Q: Which surface of the target does this nanobody cover?

A: The target is a DUF3874 domain-containing protein from Bacteroides sp. CAG:633, and the nanobody lies across a patch made mostly of loops, with a few strand residues among them. All structures and binding effects here are computed predictions, so experiments might show something different.

Q: The target sequence is: MTPAEEVLGANFQFARPGEQGARVMSAAALYAALKQQNPSALTGYSCLAFSRLLAQLGRRVHTRYGNGYWVKEGRMQEGEGMDK

The starting nanobody is: QVQLQESGGGLVQPGGSLRLSCAASGSISDLAGVGWYRQPPGKQREWVATIDSDGDTYYADSVKGRFAISRDNAKNTVYLQMNDLKPEDTAVYYCNAQGLDSQSWGQGTQVTVSS

Computed backbone of the complex, before any changes:
């Protein structure tokens, strides 16, 4: 698991649409939030590379203003993914 | 930001039905999801149901089989059909719209289920 994956999983979980505490966040917003929490884990890791990582891990949601992911704050559980 | 207005709340006997409406000021087809939360007396706000941008529906376990969420894109309105209502369904029901990096809440509509 890369440092980027570790810091993502330490701070956010993927969520079912609308479930308790869930928000839709863009890759840019998630990247900015994680950079604020642990800047060293994302050193040399571009927002574009992070966006590609998110697309591999989660289910992309299309909106009028771009793409995002249903997430909630908290540690991602082992094996967690976009299950329906 | 989209503005939301709920309606359809009221007093109903156990076993009864109500249909809540959530009218949006803008196109709901452009949102990531629209849904309902409720706040029972003395408790925290809890999720009830969501309809996402693909039209898929999601429900809290406590309401599955009794509640149905739907939408009418032409009217920019989301509905919550509530059947077989129970006293524990008593709450203020809030509409919630999720956009990219943003969300909006309605002011709420009271649902009271009592004999």
């Amino acid at each position: 698991m890369t440092p980027a994956e570790e810091v993502l999983g330490a701070n956010f979980q993927f969520a079912r649409p609308g479930e308790q505490g869930a928000r839709v966040m863009s890759a840019a917003a998630l990247y900015a939030a994680l950079k604020q929490q642990n800047p060293s884990a994302l050193t040399g890791y571009s927002c574009l590379a992070f966006s590609r990582l998110l697309a591999q891990l989660g289910r992309r949601v299309h909106t009028r203003y771009g793409n995002g992911y249903w997430v909630k704050e908290g540690r991602m559980q082992e094996g967690e993914g976009m299950d329906k | 930001q989209v503005q939301l207005q709920e309606s359809g709340g009221g007093l109903v006997q156990p076993g009864g039905s109500l249909r809540l409406s959530c009218a949006a000021s803008g196109s709901i087809s452009d949102l990531a999801g629209v849904g309902w939360y409720r706040q029972p007396p003395g408790k925290q706000r809890e999720w009830v149901a969501t309809i996402d941008s693909d039209g898929d529906t999601y429900y809290a376990d406590s309401v599955k089989g009794r509640f149905a969420i739907s939408r009418d894109n032409a009217k920019n309105t989301v509905y919550l059909q509530m059947n077989d209502l129970k006293p524990e369904d008593t709450a203020v029901y809030y509409c919630n719209a999720q956009g990219l990096d943003s969300q909006s809440w309605g002011q709420g509509t009271q649902v009271t289920v009592s004999s």

With each chain numbered sequentially, not by an antibody scheme, where do they meet?

A: In CDR1, binder Asp30 and Ala32 rest against target Arg64 and Val24, respectively. CDR2 and framework residues Tyr37 and Trp47 cover the target loop around Pro17 and Gly18. CDR3 follows target Ala22 to Ser26, with binder Asp101 pairing backbone to backbone with target Val24.

Q: What happens when binder Ala32, in CDR1, changes to Glu?

A: Predicted binding is improved. Alanine meets only target Val24, whereas glutamate also reaches Thr63 and Trp70, suggesting that a longer side chain fills available space. Some contacts elsewhere shift, and binder Asp54 loses its salt bridge to target Arg59. This variant becomes the working design, on which the next step builds.

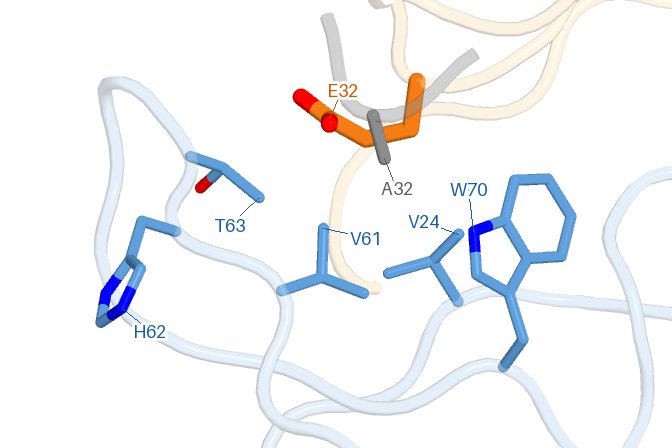
Ala32 to Glu near target Val24, Thr63 and Trp70, with the old side chain gray, the new one orange and target residues blue. Throughout, dashed lines are the polar contacts of just the one model drawn; the text follows the consensus of the predictions, so the two can differ.

Q: How about Glu32 to Tyr, with Tyr58 to Trp in CDR2 and Gln98 to Tyr in CDR3?

A: Together they are expected to enhance affinity, and all are kept. Tyr32 lies against target Val24, Val61, His62 and Thr63, hydrogen bonding to Thr63 and the Gly66 backbone. Trp58 extends beyond target Pro17 to Arg16 and Lys84. Position 98 stays against target Trp70 but trades a hydrogen bond to the Ala22 backbone for one to that of Gly18. The larger rings probably bury more surface, though no substitution can be credited alone.

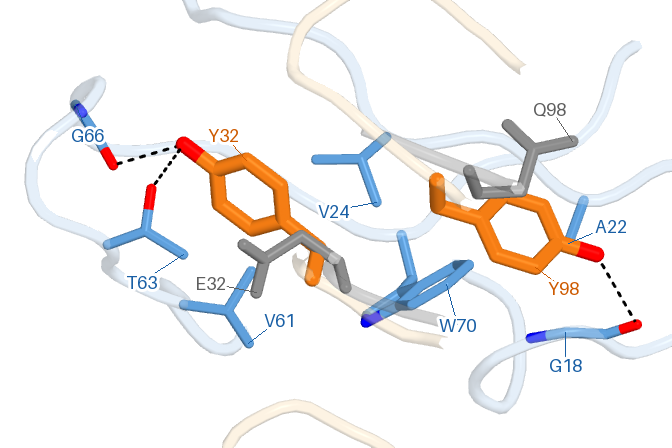
Glu32 to Tyr and Gln98 to Tyr, with target Gly18, Val24, Thr63, Gly66 and Trp70.

Q: What does Thr50 to Tyr do in CDR2?

A: It makes a far poorer predicted binder. Threonine sits against target Pro17 and Gly18, and with tyrosine the model cannot place the nanobody reliably. There may be too little room for a ring against this loop, so Thr50 stays.

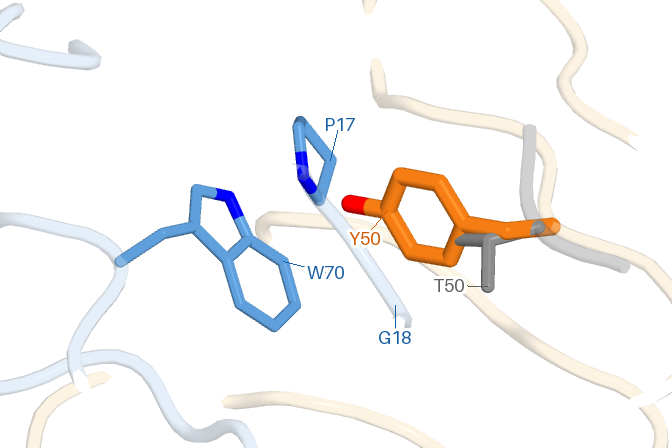
Thr50 to Tyr, with target Pro17, Gly18 and Trp70.

Q: And Asp56 to Ile, also in CDR2?

A: Predicted binding is essentially unchanged. Aspartate forms a salt bridge with target Lys84, while isoleucine finds no lasting partner. That bridge seems to add little, as is common for charge pairs exposed to water. The working design keeps Asp56.

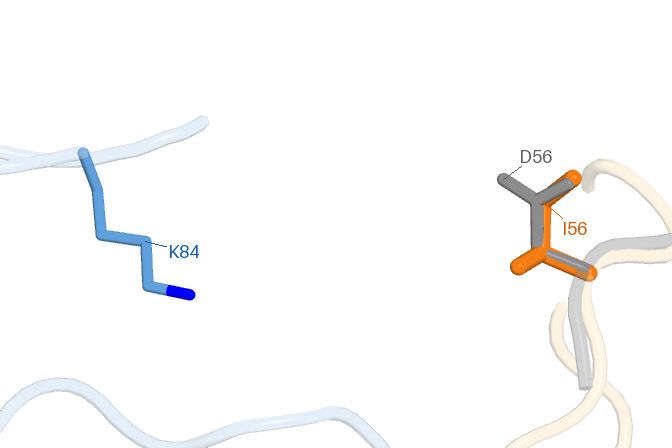
Asp56 to Ile, with target Lys84.

Q: What comes of Ser102 to Asn in CDR3?

A: The variant is about as likely to bind, by the model. Either small polar residue only grazes target Val24, so there is apparently little to gain or lose. Ser102 remains.

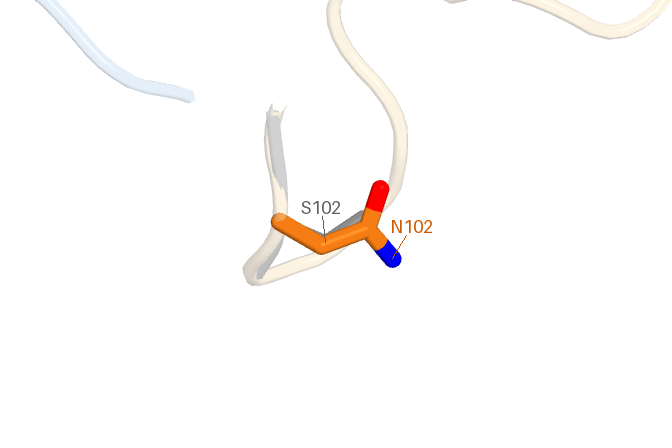
Ser102 to Asn, with no target residue near enough to be drawn.

Q: Suppose Asp30 to Ser and Tyr32 to Ile in CDR1 come with Thr50 to Ser?

A: Predicted binding is sharply reduced, and the set is dropped. No dependable arrangement of the complex emerges. Serine lacks the charge for Asp30's salt bridge to target Arg64, isoleucine cannot supply Tyr32's side-chain hydrogen bonding, and position 50 loses a methyl group beside target Pro17. Any of these could contribute.

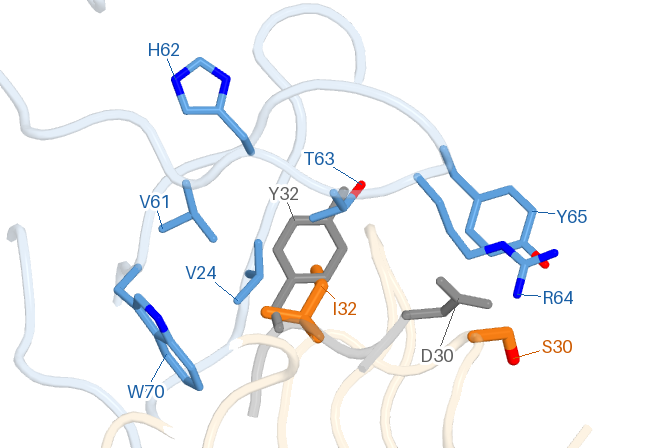
Tyr32 to Ile and Asp30 to Ser, with target Val24, Val61, Thr63, Arg64 and Tyr65.

Q: What about Tyr32 to Ala and Trp58 to Tyr, plus Gly99 to Pro in CDR3?

A: This combination is expected to reduce affinity and is not kept. Back at their starting identities, position 32 touches only target Val24 and position 58 only target Pro17. Gly99 merely skims target Val24, while proline leans on target Tyr65. That and other new contacts apparently fail to offset the lost aromatic surface, although proline's rigidity could also carry a cost.

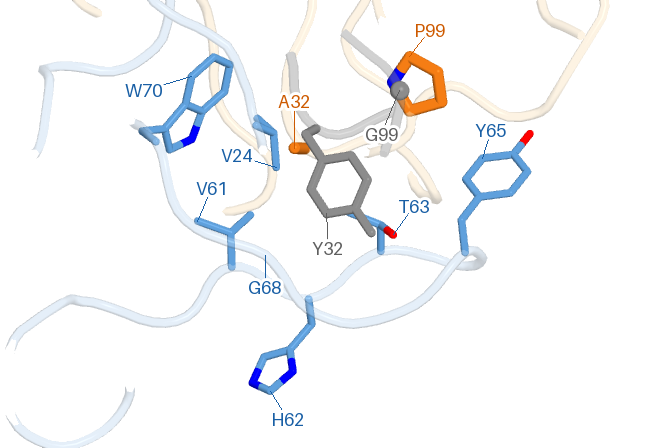
Tyr32 to Ala and Gly99 to Pro, with target Val24, Val61, Thr63 and Tyr65.

Q: How do Thr50 to Ser and Ser53 to Arg in CDR2 fare alongside Ser102 to Tyr?

A: By the model, the nanobody is much less likely to bind, so the working design stands. Ser50 and Arg53 hydrogen bond to the backbones of target Pro17 and His62, respectively. Tyr102 has no persistent contact, and binder Tyr32 slips off target His62. These modest shifts do not explain so large a drop.

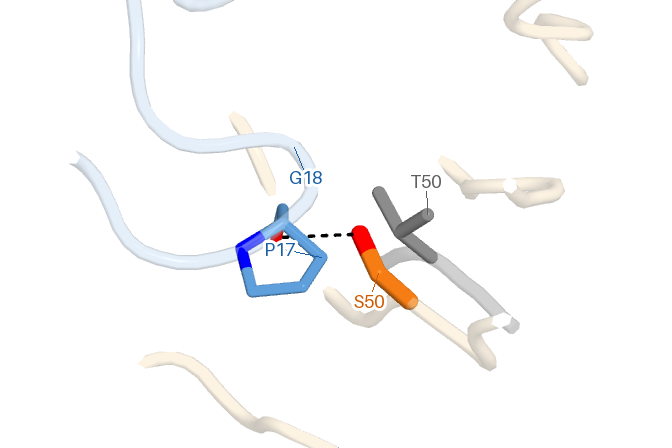
Thr50 to Ser, with target Pro17 and Gly18.

Q: And Ser53 to Pro, paired with Asp101 to Glu in CDR3?

A: The pair gives a better predicted binder and enters the working design. Ser53 hardly reaches target His62, whereas proline settles against target Val61. Glu101 preserves the backbone pairing with target Val24 and rests on Met25, giving up aspartate's hydrogen bonds to Ser26. Added nonpolar contact or a stiffer CDR2 may help, but the effects cannot be separated.

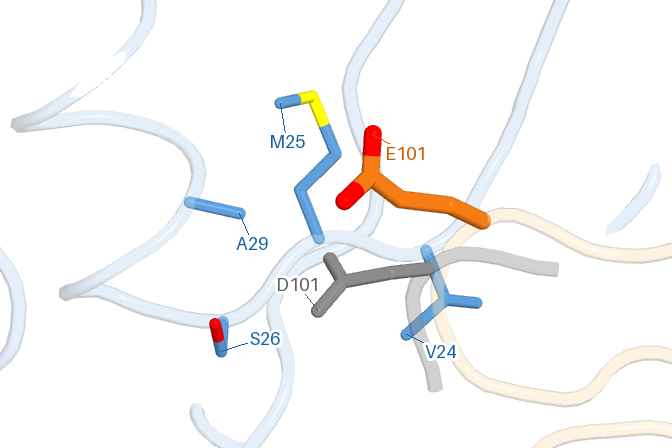
Asp101 to Glu, with target Val24, Met25, Ser26 and Ala29.

Q: What follows from Leu100 to Val in CDR3?

A: Predicted binding is reduced, so Leu100 stays. Leucine lightly brushes target Val24 to Ser26, along with Tyr65, Asn67 and Gly68. Valine brushes just Val24 and Ser26, and binder Tyr32 loses contact with target Gly68. Leucine's length may help it span the gap between these target segments.

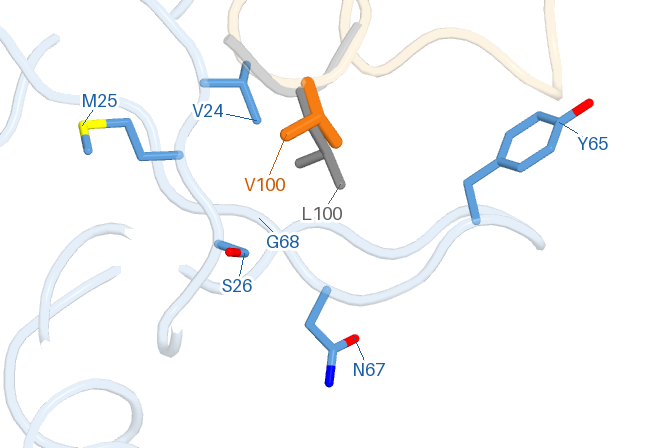
Leu100 to Val, with target Val24, Met25, Ser26, Tyr65, Asn67 and Gly68.

Q: How does Thr57 to Ser in CDR2 turn out?

A: It is expected to leave affinity about the same. Threonine has only a glancing contact with target Lys84 and serine has no stable one, so the methyl group seems unimportant. The substitution is not carried forward.

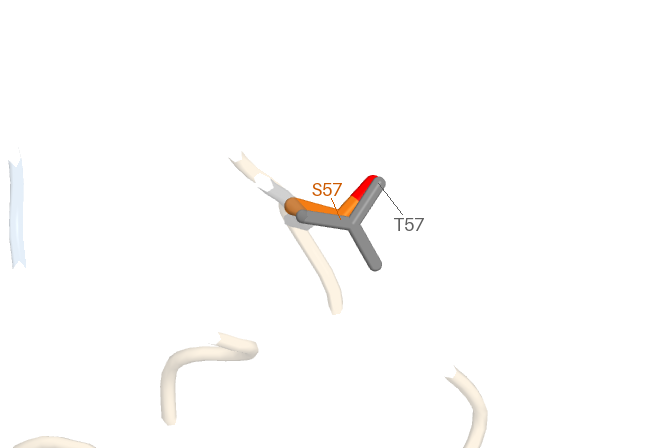
Thr57 to Ser, with no target residue close enough to appear.

Q: What if a step combines Trp58 to Asp with Glu101 to Leu?

A: The result is a much poorer predicted binder, with no trustworthy placement, and it is discarded. Trp58 spreads over target Arg16, Pro17, Arg59 and Lys84. Aspartate complements their positive charge but offers far less surface, which may matter more. Leucine could in principle keep Glu101's backbone pairing, and its share of the loss is unknown.

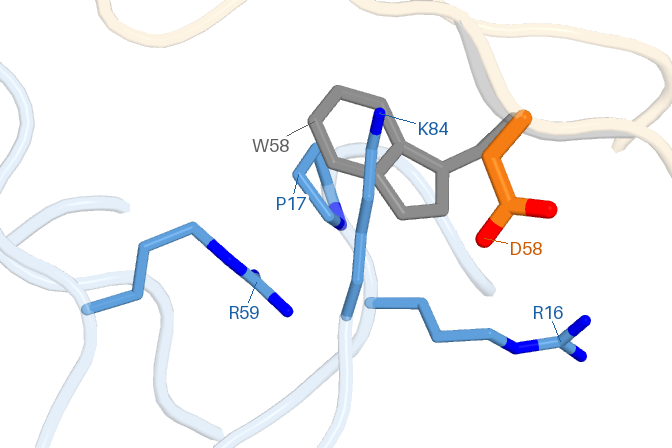
Trp58 to Asp, overlaid on the earlier design's pose, with target Arg16, Pro17, Arg59 and Lys84.

Q: And Asp30 to Ser, Trp58 to Glu and Glu101 to Trp together?

A: They are expected to reduce affinity greatly, and none is retained. The model finds no convincing way to seat this variant. It lacks both the charge that pairs with target Arg64 and the ring covering target Pro17, while adding bulk beside target Met25, so the cause cannot be narrowed down.

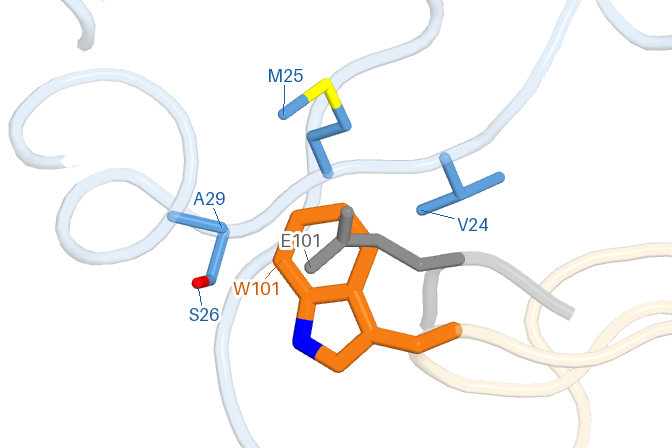
Glu101 to Trp, overlaid on the earlier design's pose, with target Val24, Met25, Ser26 and Ala29.

Q: What does Tyr32 to Glu do on its own?

A: Predicted binding is greatly reduced, and Tyr32 stays. Tyrosine fits among target Val24, Val61, Thr63, Gly66 and Gly68, hydrogen bonding to Thr63 and the Gly66 backbone. With glutamate, the complex becomes uncertain. Glutamate outdoes alanine in the starting nanobody, but here both the comparison and the surrounding residues differ. Reach probably helps, and a ring tipped with a hydroxyl helps much more.

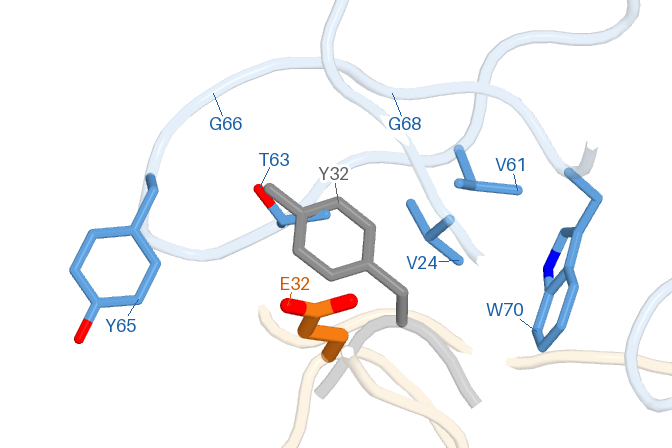
Tyr32 to Glu, with target Val24, Val61, Thr63, Gly66 and Gly68.

Q: How about Tyr32 to Thr with Trp58 to Val?

A: That variant is far less likely to bind, by the model, and is set aside. Its position on the target is unresolved. These short, branched side chains probably cannot reach target Gly66 from position 32 or span target Arg16 and Lys84 from position 58.

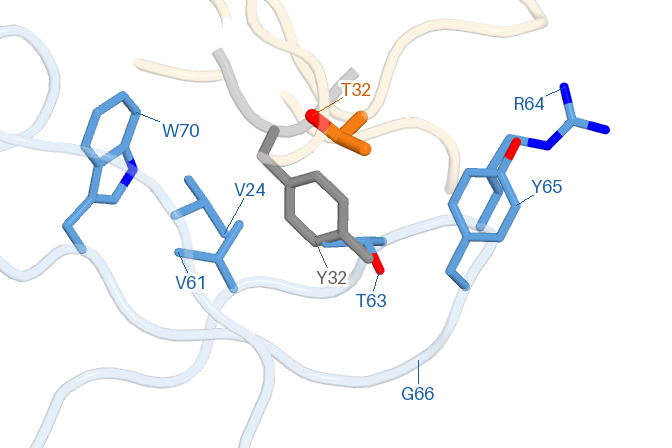
Tyr32 to Thr, with target Val24, Val61, Thr63 and Gly66.

Q: What happens with Gly33 to Asp in CDR1 and Tyr59 to Glu in CDR2?

A: Expected affinity falls steeply, so neither is adopted. Gly33 only just meets target Trp70, as Tyr59 does target Arg16, and the variant has no reliable bound structure. Such faint contacts explain little. Aspartate might crowd a tight space near target Trp70, or losing Tyr59 might unsettle the nanobody itself.

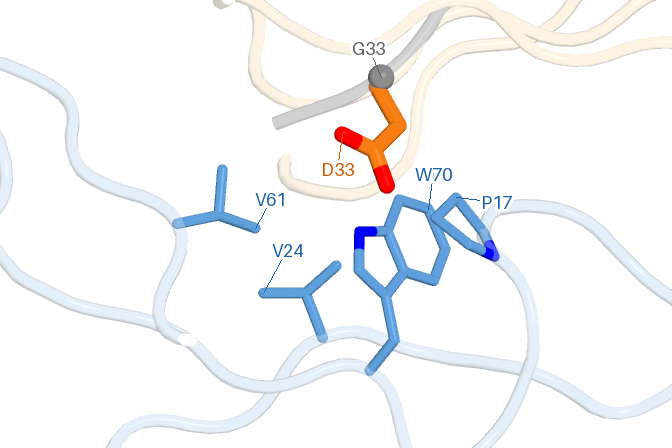
Gly33 to Asp, overlaid on the earlier design's pose, with target Pro17, Val24, Val61 and Trp70.

Q: And Ser29 to Leu and Leu31 to Ile in CDR1, with Glu101 to Ser?

A: This is a far poorer predicted binder, and the working design stays as it is. The model cannot settle on a placement. Ser29 and Leu31 scarcely touch target Thr63, so replacing them might act by reshaping the loop that carries Tyr32. Serine may also be too short to keep Glu101's contact with target Met25.

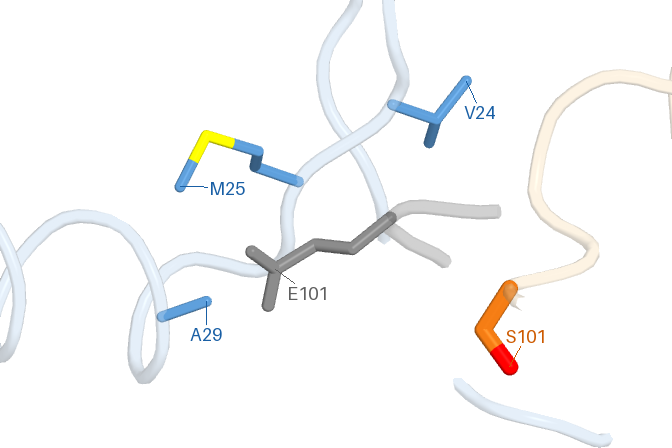
Glu101 to Ser, overlaid on the earlier design's pose, with target Val24, Met25 and Ala29.

Q: Which design comes out best overall?

A: The one carrying Ala32 to Tyr, Ser53 to Pro, Tyr58 to Trp, Gln98 to Tyr and Asp101 to Glu. It is a far better predicted binder than the start, and its interface is modelled with confidence.

Its sequence is: QVQLQESGGGLVQPGGSLRLSCAASGSISDLYGVGWYRQPPGKQREWVATIDPDGDTWYADSVKGRFAISRDNAKNTVYLQMNDLKPEDTAVYYCNAYGLESQSWGQGTQVTVSS

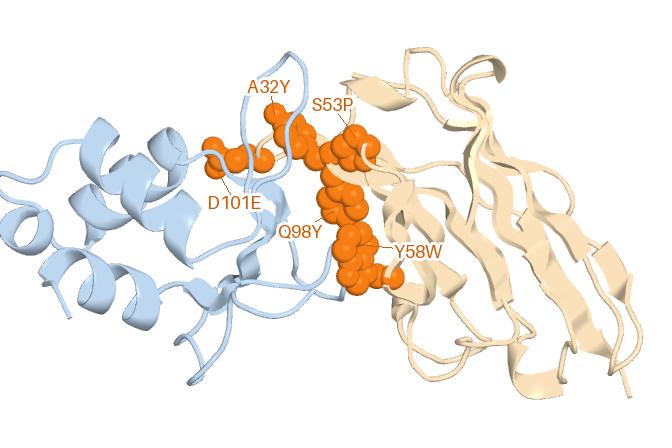
The whole final complex, with the target pale blue, the binder pale orange and side chains that differ from the start as orange spheres.

Q: So what does this target want from a binder?

A: The predictions favor aromatic side chains against its loops. The clearest case is binder Tyr32, which combines packing on target Val24 and Val61 with hydrogen bonds to Thr63 and Gly66. Binder Trp58 over target Arg16 and Pro17, and Tyr98 between target Gly18 and Trp70, are favored as part of a group. So are binder Pro53 against target Val61 and Glu101 along target Val24 and Met25.

Around them, the best model keeps binder Asp30 paired with target Arg64, and framework Tyr37 and Trp47 on the target loop around Gly18. The predictions also prefer compact threonine to tyrosine at binder position 50, and leucine to valine at 100, while 56, 57 and 102 tolerate the single substitutions tried. They disfavor giving up the ring at 32, and combinations that put a small or acidic residue at 58, despite the positive charges nearby, or acids at both 33 and 59.